Designing a nanobody against a bacterial MazG domain protein

The target is a bacterial protein containing a putative catalytic core domain of the NTP pyrophosphohydrolase MazG.

Target sequence: MKRKEMEAIKFEEYLEVCYEDIKPYLLKELHDLRNRLIALPENSGDEKVMMLFEEVVKKINEIDQNKSIESRIDTEEREGLCDVLYALGNIVGLDAQTEYIDNWRTW

Starting nanobody, numbered sequentially along the chain: QWQLVESGGGLVQAGGSLRLSCTASGFTVSSYMMGWYRQTAGNEREWVAFIFRKGITLYADSVKGRFTISRDNAKNTVYLQMNSLKPEDTAVYYCAAIGSRNGSGSWGQGTPVTVSS

Predicted starting complex, target first:
């Protein structure tokens, strides 16, 4: 469901000012999330979709806390990540008025 | 108090055009990803278009090439230009500031669009 719309999002456009030591880690999580969403059966419930988003946000929390990475997620990375995550969630049917990403992120 | 007020809906013949407006108060539309949604009777609300904070736009496949989302920061307004309208576009149209803590949990009244064959 909605594969074309999800694939139209070019993640790099939302992380343009992101430093190169952290960017590949963030992009990997976004690509993995999209691949898992595409693989879900079209009649999957919101709970299963929410679990995938929660898992990705928590992995991004770990990236932001990783002492081997010098750069951190700040305002521009946060805005880009949140825009992409909420866009994917809305494309697959999650409620636009729910702040689920903000509830899980530590960045 | 954040508000989004949709307007511009109406009755139009297939093949016609309408421009919907979504005027915000209490916040600046360019500071958030904004979207248009639509809902038909008995169905869940569906996404139609996004405009990202950076101005990049994205469309549902069913409207791509026919609808254009835009914003006018001076008027604090988001638009949906709807061309080549089809009866299937008949719905109540809503706008939203996506992922906003201050807009969480509520939808506006929307603006009804009816496309007659």
């Amino acid at each position: 469901m909605k594969r074309k719309e999800m694939e139209a999002i070019k993640f790099e456009e939302y992380l343009e000012v992101c430093y190169e030591d952290i960017k590949p880690y963030l992009l990997k999580e976004l690509h993995d999330l999209r691949n898992r969403l595409i693989a879900l059966p079209e009649n999957s419930g919101d709970e299963k979709v929410m679990m995938l988003f929660e898992e990705v946000v928590k992995k991004i929390n770990e990236i932001d806390q990783n002492k081997s990475i010098e750069s951190r997620i700040d305002t521009e990375e946060r805005e880009g990540l949140c825009d992409v995550l909420y866009a994917l969630g809305n494309i697959v049917g999650l409620d636009a008025q729910t702040e689920y990403i903000d509830n899980w992120r530590t960045w | 108090q954040w508000q989004l007020v949709e307007s511009g809906g109406g009755l139009v013949q297939a093949g016609g055009s309408l421009r919907l407006s979504c005027t915000a108060s209490g916040f600046t539309v360019s500071s958030y990803m904004m979207g248009w949604y639509r809902q038909t009777a008995g169905n869940e609300r569906e996404w139609v278009a996004f405009i990202f904070r950076k101005g990049i736009t994205l469309y549902a496949d069913s409207v791509k090439g026919r609808f254009t989302i835009s914003r006018d920061n001076a008027k604090n307004t988001v638009y949906l230009q709807m061309n080549s309208l089809k009866p299937e576009d008949t719905a109540v149209y809503y706008c939203a500031a996506i992922g906003s803590r201050n807009g969480s949990g509520s939808w506006g009244q929307g603006t009804p669009v009816t496309v007659s064959s």

All structures and effects on binding are a prediction model's estimates, presumably reasonable but not measured.

1. What is the binding outcome of Arg53His with Ala96Thr in the nanobody? Predicted binding improves, and this design becomes the parent for further substitutions. In CDR2, Arg53 forms salt bridges with target Glu79 and Asp83, whereas His53 rests against both and hydrogen-bonds to Asp83. In CDR3, Ala96 only grazes target Gln97, while Thr96 hydrogen-bonds to it. The pose shifts, and the binder's framework Tyr37 moves its hydrogen bond from target Asn90 to Asp95. This round alone cannot divide the credit.

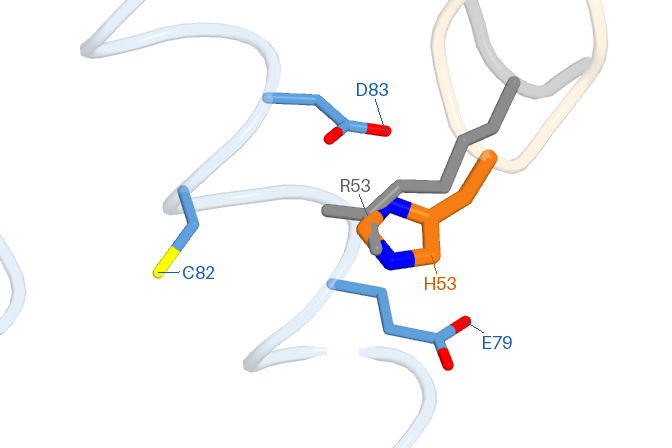
Arg53His beside target Glu79, Cys82 and Asp83, with the old side chain gray, the new one orange and target residues blue. Each close-up shows one of several predicted models, with close polar atoms joined by dashes; the description keeps to bonds found in a majority of the models.

2. Does Phe52Ile compromise recognition of the target? Yes, predicted recognition is severely compromised, and the parent stays. Phe52 in CDR2 lies against target Tyr14, Asp83 and Ala87, all in helices. With isoleucine, the binder cannot be placed reliably. Both side chains are hydrophobic, so the site probably needs the breadth and flatness of the ring as well.

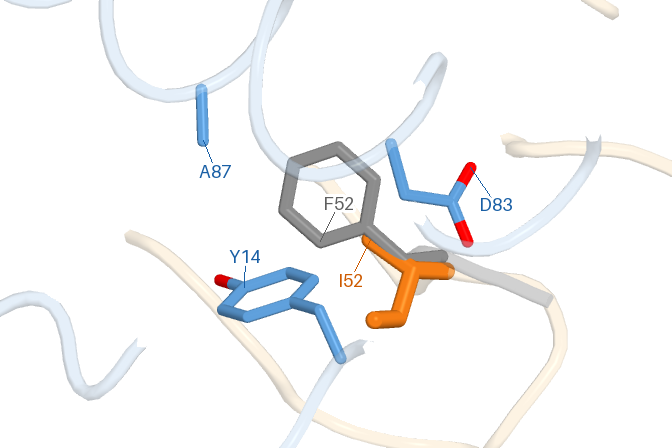
Phe52Ile with target Tyr14, Asp83 and Ala87.

3. Can Phe52Tyr with Lys54Thr be regarded as beneficial for engaging the target? No, the pair is predicted to be highly detrimental and is dropped. In the parent, both residues touch target Tyr14, and Lys54 forms a salt bridge with target Glu76. The variant has no dependable pose. A hydroxyl added to a snugly fitting ring could be responsible, as could the lost positive charge.

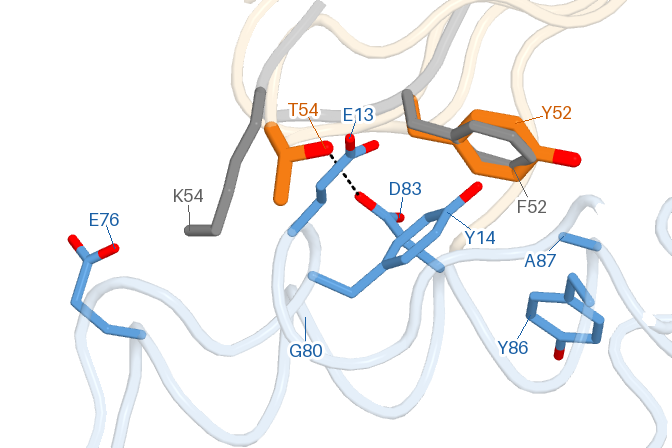
Phe52Tyr and Lys54Thr among target residues including Tyr14, Glu76, Asp83 and Ala87.

4. If Thr96Ala were adopted, would it be worth keeping? No, predicted binding declines. The hydrogen bond to target Gln97 disappears, leaving an alanine that only brushes target Ala96 and Gln97, and binder Tyr37 and Phe50 lose some packing nearby. This reversal isolates part of round 1 and shows that threonine contributes in its own right, probably through its hydroxyl.

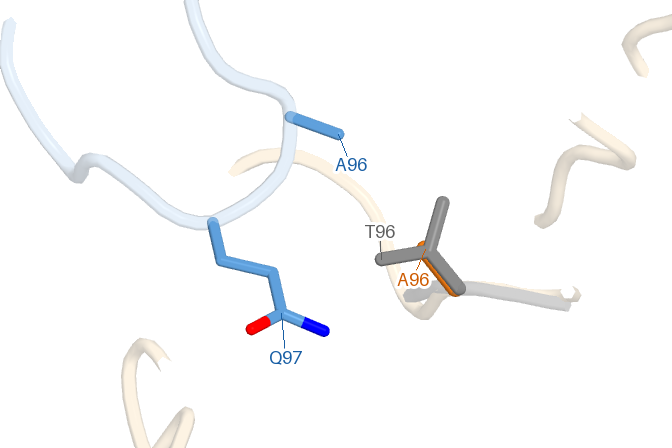
Thr96Ala near target Ala96 and Gln97, with the old binder laid onto the new pose.

5. How does binding fare with Phe52Arg and Arg101Tyr? It is predicted to be greatly impaired, so neither is kept. The parent's Arg101, in CDR3, hydrogen-bonds to the backbone of target Trp107 and lies against the similarly charged target Arg105. Although tyrosine removes that pairing of like charges, no convincing complex emerges. Putting a flexible, charged chain where Phe52 meets target Tyr14 and Ala87 is a plausible cause, but is not tested alone.

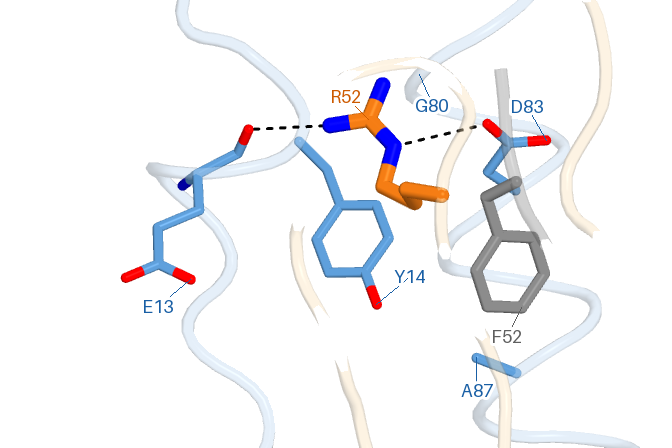
Phe52Arg with target residues including Tyr14, Asp83 and Ala87.

6. Does Leu58Trp compromise recognition of the target? No, modelled recognition is essentially unaffected, and the parent is retained. Leu58 in CDR2 covers target Ala87 and Ile91; tryptophan keeps both contacts and reaches target Ile9. Elsewhere, binder Ser100 gains a backbone hydrogen bond to target Glu99, while binder Asp61 loses its salt bridge with target Lys2. The nonpolar patch seems to accept extra bulk without rewarding it.

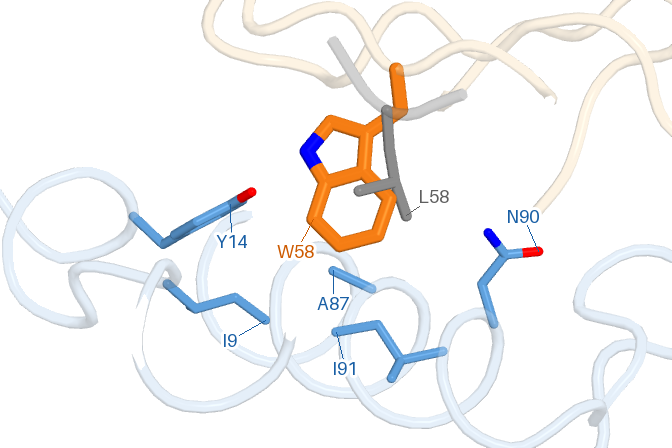
Leu58Trp with target residues including Ile9, Ala87 and Ile91.

7. Can Leu58Asp be regarded as beneficial? No, it is expected to harm binding greatly, and leucine stays. Aspartate puts a short, charged group where leucine meets target Ala87 and Ile91, and the binder's placement becomes uncertain. Since tryptophan is tolerated here, the likely problem is the cost of burying a carboxylate against nonpolar side chains.

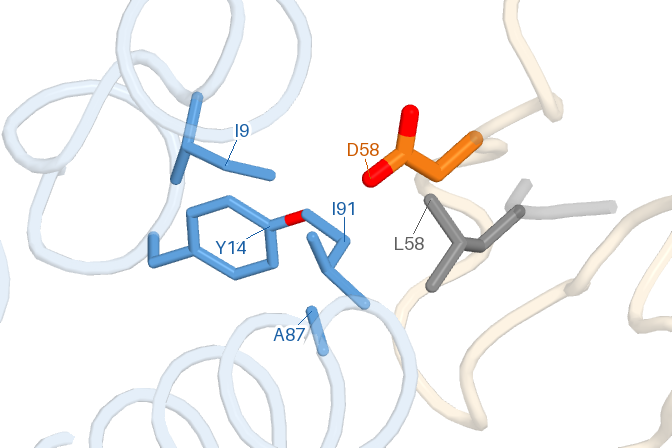
Leu58Asp with target Ile9, Tyr14, Ala87 and Ile91.

8. Would Met33His with Gly105Met be worth keeping? No, predicted binding declines sharply. In the parent, Met33 of CDR1 leans on target Tyr86, and Gly105 of CDR3 skims target Gln97. The variant yields no trustworthy arrangement to inspect. A polar ring may suit position 33 poorly, or replacing glycine may restrict CDR3, and the two effects cannot be separated.

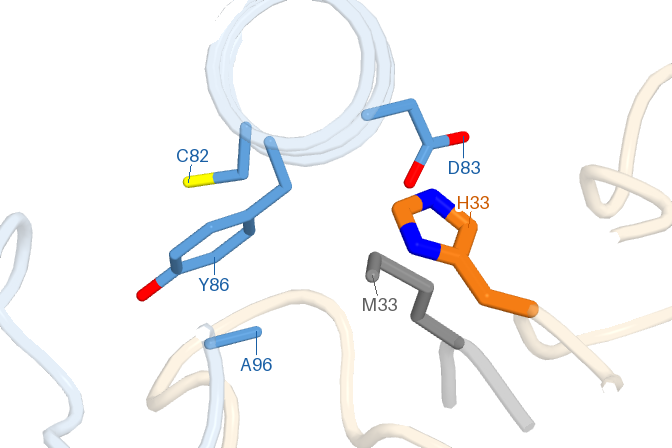
Met33His with target Cys82, Asp83, Tyr86 and Ala96.

9. What is the binding outcome of His53Arg with Ser100Phe? Computed binding is impaired, and the parent stands. Like histidine, Arg53 contacts target Glu79 and Asp83, and it adds a salt bridge to the latter. Ser100 scarcely reaches target Glu99, and the larger Phe100 also makes only glancing contacts. The pose shifts, returning binder Tyr37 from target Asp95 to Asn90. That echoes the starting design, suggesting that arginine at 53 favors a different seating, though Phe100 may share the blame.

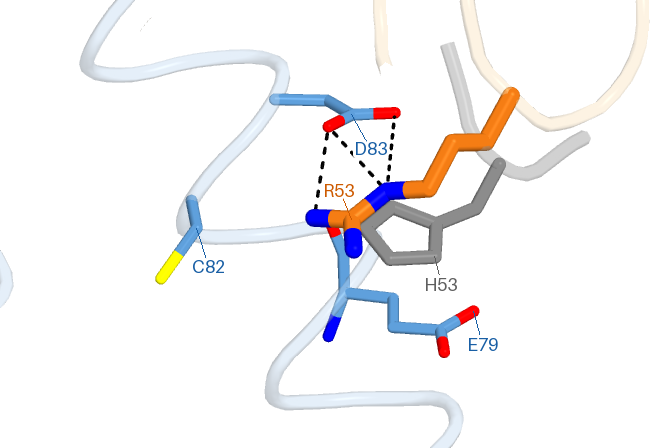
His53Arg with target Glu79, Cys82 and Asp83.

10. Does Ile56Val with Gly105Thr compromise recognition? Yes, predicted recognition suffers, and both are set aside. Ile56 in CDR2 spans target Glu13 and Tyr14, but the shorter valine reaches only Tyr14. Thr105 loses the glycine's faint contact with target Gln97. Binder Lys54 gains a salt bridge to target Glu79, yet binder Tyr37 lets go of target Asp95, and binder Leu58 of target Ile91. Either substitution could underlie these changes.

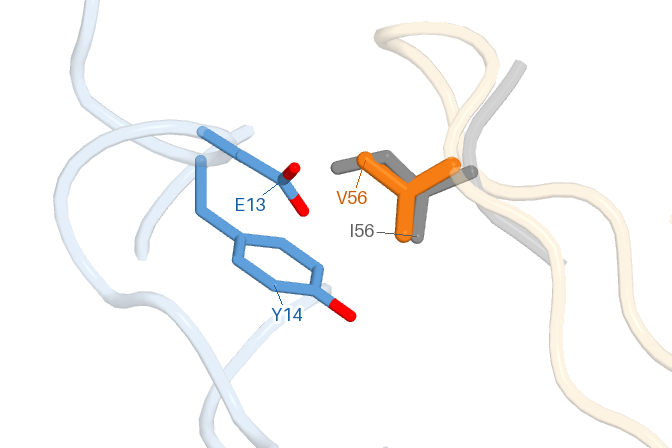
Ile56Val with target Glu13 and Tyr14.

11. Is Ile98Phe beneficial for engaging the target? No, it is predicted to be detrimental, so isoleucine stays. Both side chains at this CDR3 position sit against target Ala96 and Gln97. The losses are nearby: binder Tyr37 parts from target Asp95, and binder Phe50 from target Ala96. The larger ring may disturb its neighbours while finding no new partner itself.

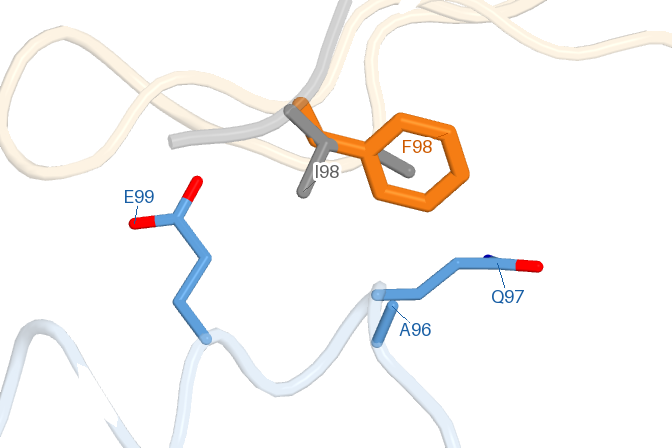
Ile98Phe with target Ala96, Gln97 and Glu99.

12. If Lys54Arg and Gly99Tyr were adopted, would they be worth keeping? No, modelled binding falls steeply. The binder takes a different pose, in which Arg54 pairs with target Glu79 and Asp83 in place of the lysine's partner, Glu76. Gly99 in CDR3 makes a backbone hydrogen bond to target Glu99, whereas Tyr99 has no lasting contact. The new salt bridges apparently cannot make up for the original fit, whichever substitution displaces it.

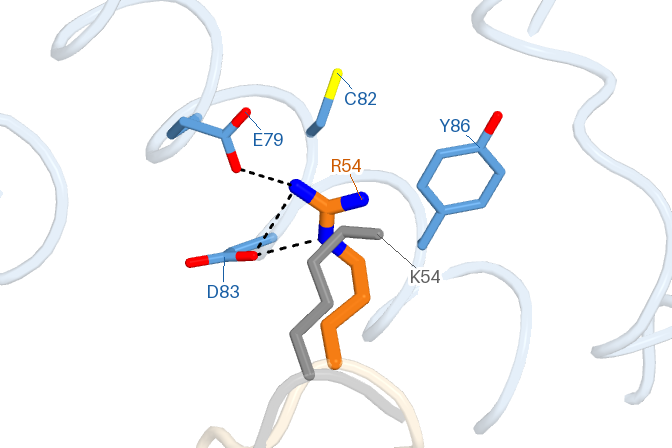
Lys54Arg with target Glu79, Cys82, Asp83 and Tyr86, with the old binder laid onto the new pose.

13. How does binding fare with Thr96Arg? It is predicted to be impaired, and threonine is retained. Arginine merely grazes target Gln97, losing the threonine's hydrogen bond. Binder Tyr37 also loses target Asp95, and binder Leu58 loses target Ile91. With alanine falling short too, position 96 appears to suit a side chain that is both compact and polar.

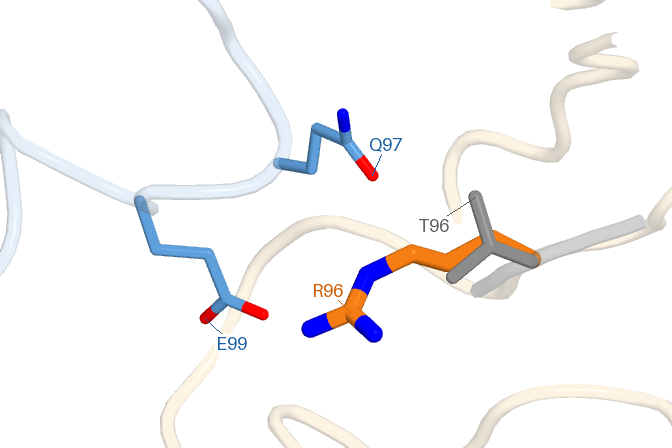
Thr96Arg with target Gln97 and Glu99.

14. Does Met33Ile compromise recognition of the target? No, predicted recognition improves, and this variant becomes the parent. Met33 touches target Tyr86, whereas Ile33 rests on target Asp83, about a helical turn away and already held by binder Phe52 and His53. A stiffer, branched side chain may fit better beside that cluster, although the exchange of contacts does not itself explain the gain.

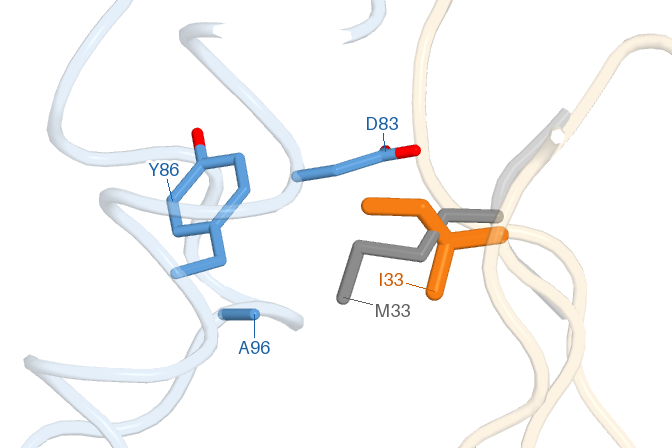
Met33Ile with target Asp83, Tyr86 and Ala96.

15. Can Phe52Tyr with Ile98Tyr be regarded as beneficial? No, the pair is computed to be strongly detrimental and is discarded. In the parent, Phe52 meets target Tyr14, Asp83 and Ala87, while Ile98 lies along target Ala96, Gln97 and Glu99. The variant cannot be positioned with confidence. Both substitutions are suspect, since Tyr52 features in the large loss of round 3 and a ring at 98 hurts in round 11.

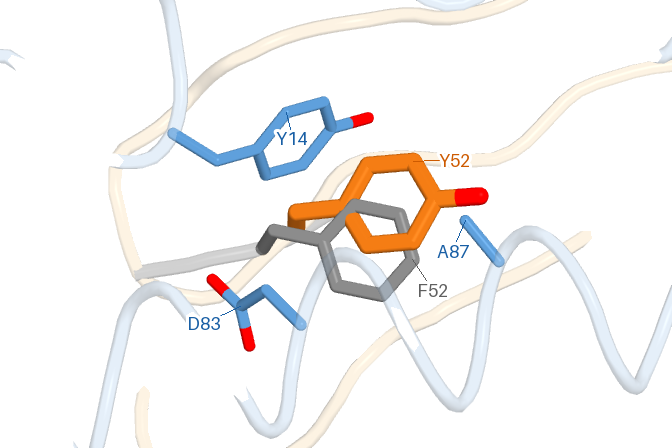
Phe52Tyr with target Tyr14, Asp83 and Ala87.

16. Would Phe50Gly with Phe52Pro be worth keeping? No, expected binding drops heavily. The pair strips CDR2 of the Phe50 ring, which covers target Asn90 and Ala96, and the Phe52 ring beside target Tyr14 and Ala87. No reliable pose remains. Besides removing hydrophobic surface, glycine and proline may distort the backbone that presents the neighbouring side chains.

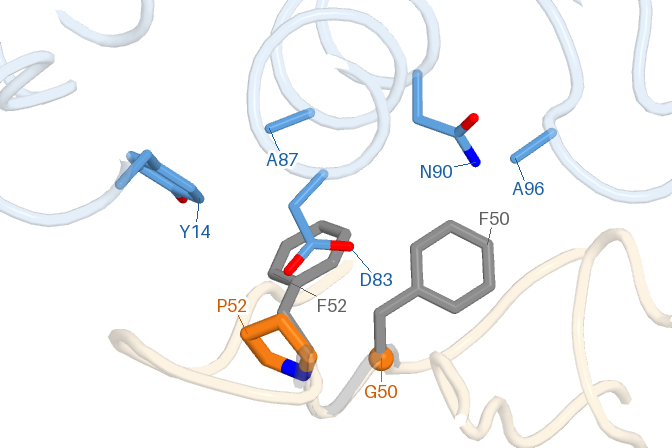
Phe52Pro and Phe50Gly with target Tyr14, Asp83, Ala87, Asn90 and Ala96, with the variant laid onto the parent's pose.

17. What is the binding outcome of Phe52Asn? Predicted binding is severely impaired, and phenylalanine stays. A small polar amide replaces the ring that meets target Tyr14, Asp83 and Ala87, and the complex is no longer well defined. As with isoleucine, the loss belongs to position 52 alone, supporting the inference that it needs a broad, nonpolar face.

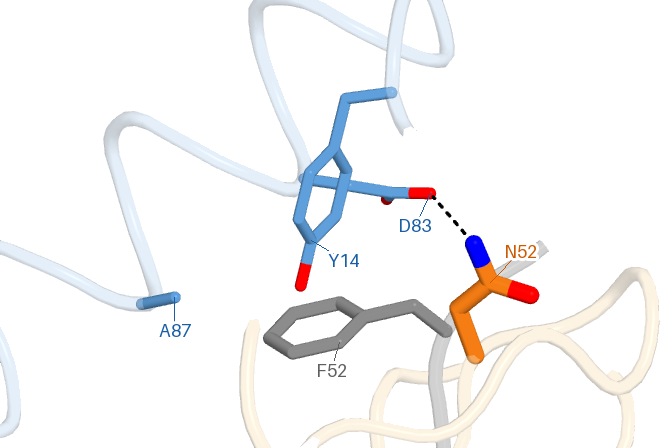
Phe52Asn with target Tyr14, Asp83 and Ala87.

18. Does His53Arg with Thr96Ala compromise recognition? Yes, modelled recognition is badly compromised, and the parent is unchanged. Its His53 hydrogen-bonds to target Asp83, while its Thr96 now only brushes target Gln97. Reversing both leaves Ile33 as the sole difference from the start and gives no credible pose. The benefit of Ile33 may therefore depend on one or both of the round 1 substitutions.

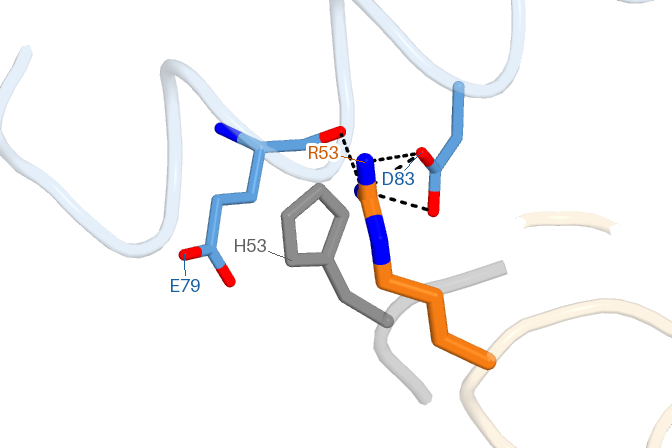
His53Arg with target Glu79 and Asp83.

19. Is Ser31Gln with Gly103Ala beneficial for engaging the target? No, the pair is predicted to be inconsequential and is not carried forward. Position 31 in CDR1 makes no persistent contact as either residue. Gly103 in CDR3 lightly touches target Gln97 and Glu99, and alanine loses even that. Both positions seem peripheral enough to absorb these changes.

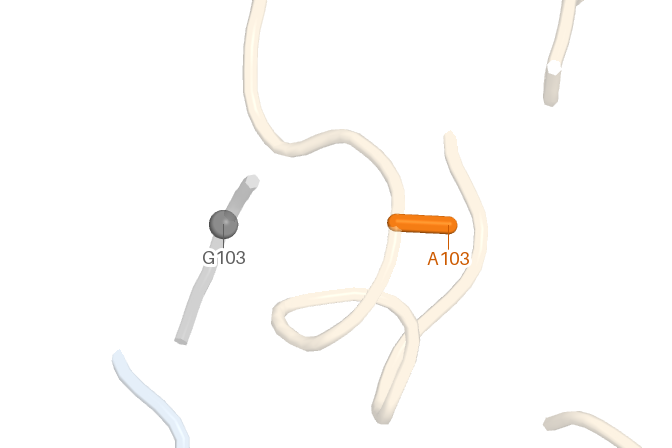
Gly103Ala, with the old binder laid onto the new pose and no target residue near enough to draw.

The best design is the parent from round 14, carrying Met33Ile, Arg53His and Ala96Thr. It is predicted to bind far better than the starting nanobody, with a confidently modelled interface.

Final sequence: QWQLVESGGGLVQAGGSLRLSCTASGFTVSSYIMGWYRQTAGNEREWVAFIFHKGITLYADSVKGRFTISRDNAKNTVYLQMNSLKPEDTAVYYCTAIGSRNGSGSWGQGTPVTVSS

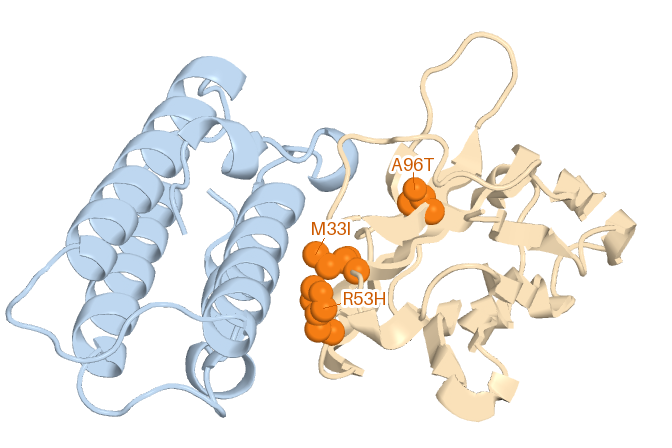
The final complex, with the target pale blue, the binder pale orange and side chains that differ from the start as orange spheres.

Against the target's helices, the predictions favor a largely hydrophobic CDR2. Binder Phe52, on target Tyr14, Asp83 and Ala87, looks central, since every variant replacing it fares far worse. Position 58 needs a nonpolar side chain over target Ala87 and Ile91, with leucine and tryptophan about equal. Binder Phe50 and Ile56 extend this surface, and isoleucine is preferred to methionine at position 33 in CDR1. Along the acidic stretch, binder His53 hydrogen-bonds to target Asp83 and binder Lys54 pairs with target Glu76. The evidence for positions 50, 53, 54 and 56 comes only from paired substitutions.

Around target Asp95 to Glu99, the predictions favor compact CDR3 side chains: threonine at 96 and isoleucine at 98. The hydrogen bond from binder Tyr37 to target Asp95 also seems worth preserving, as several poorer variants lose it. The predictions argue against replacing Phe52, putting an acid at binder position 58, adding bulk at 96 or 98, or accepting new salt bridges at the expense of the established pose.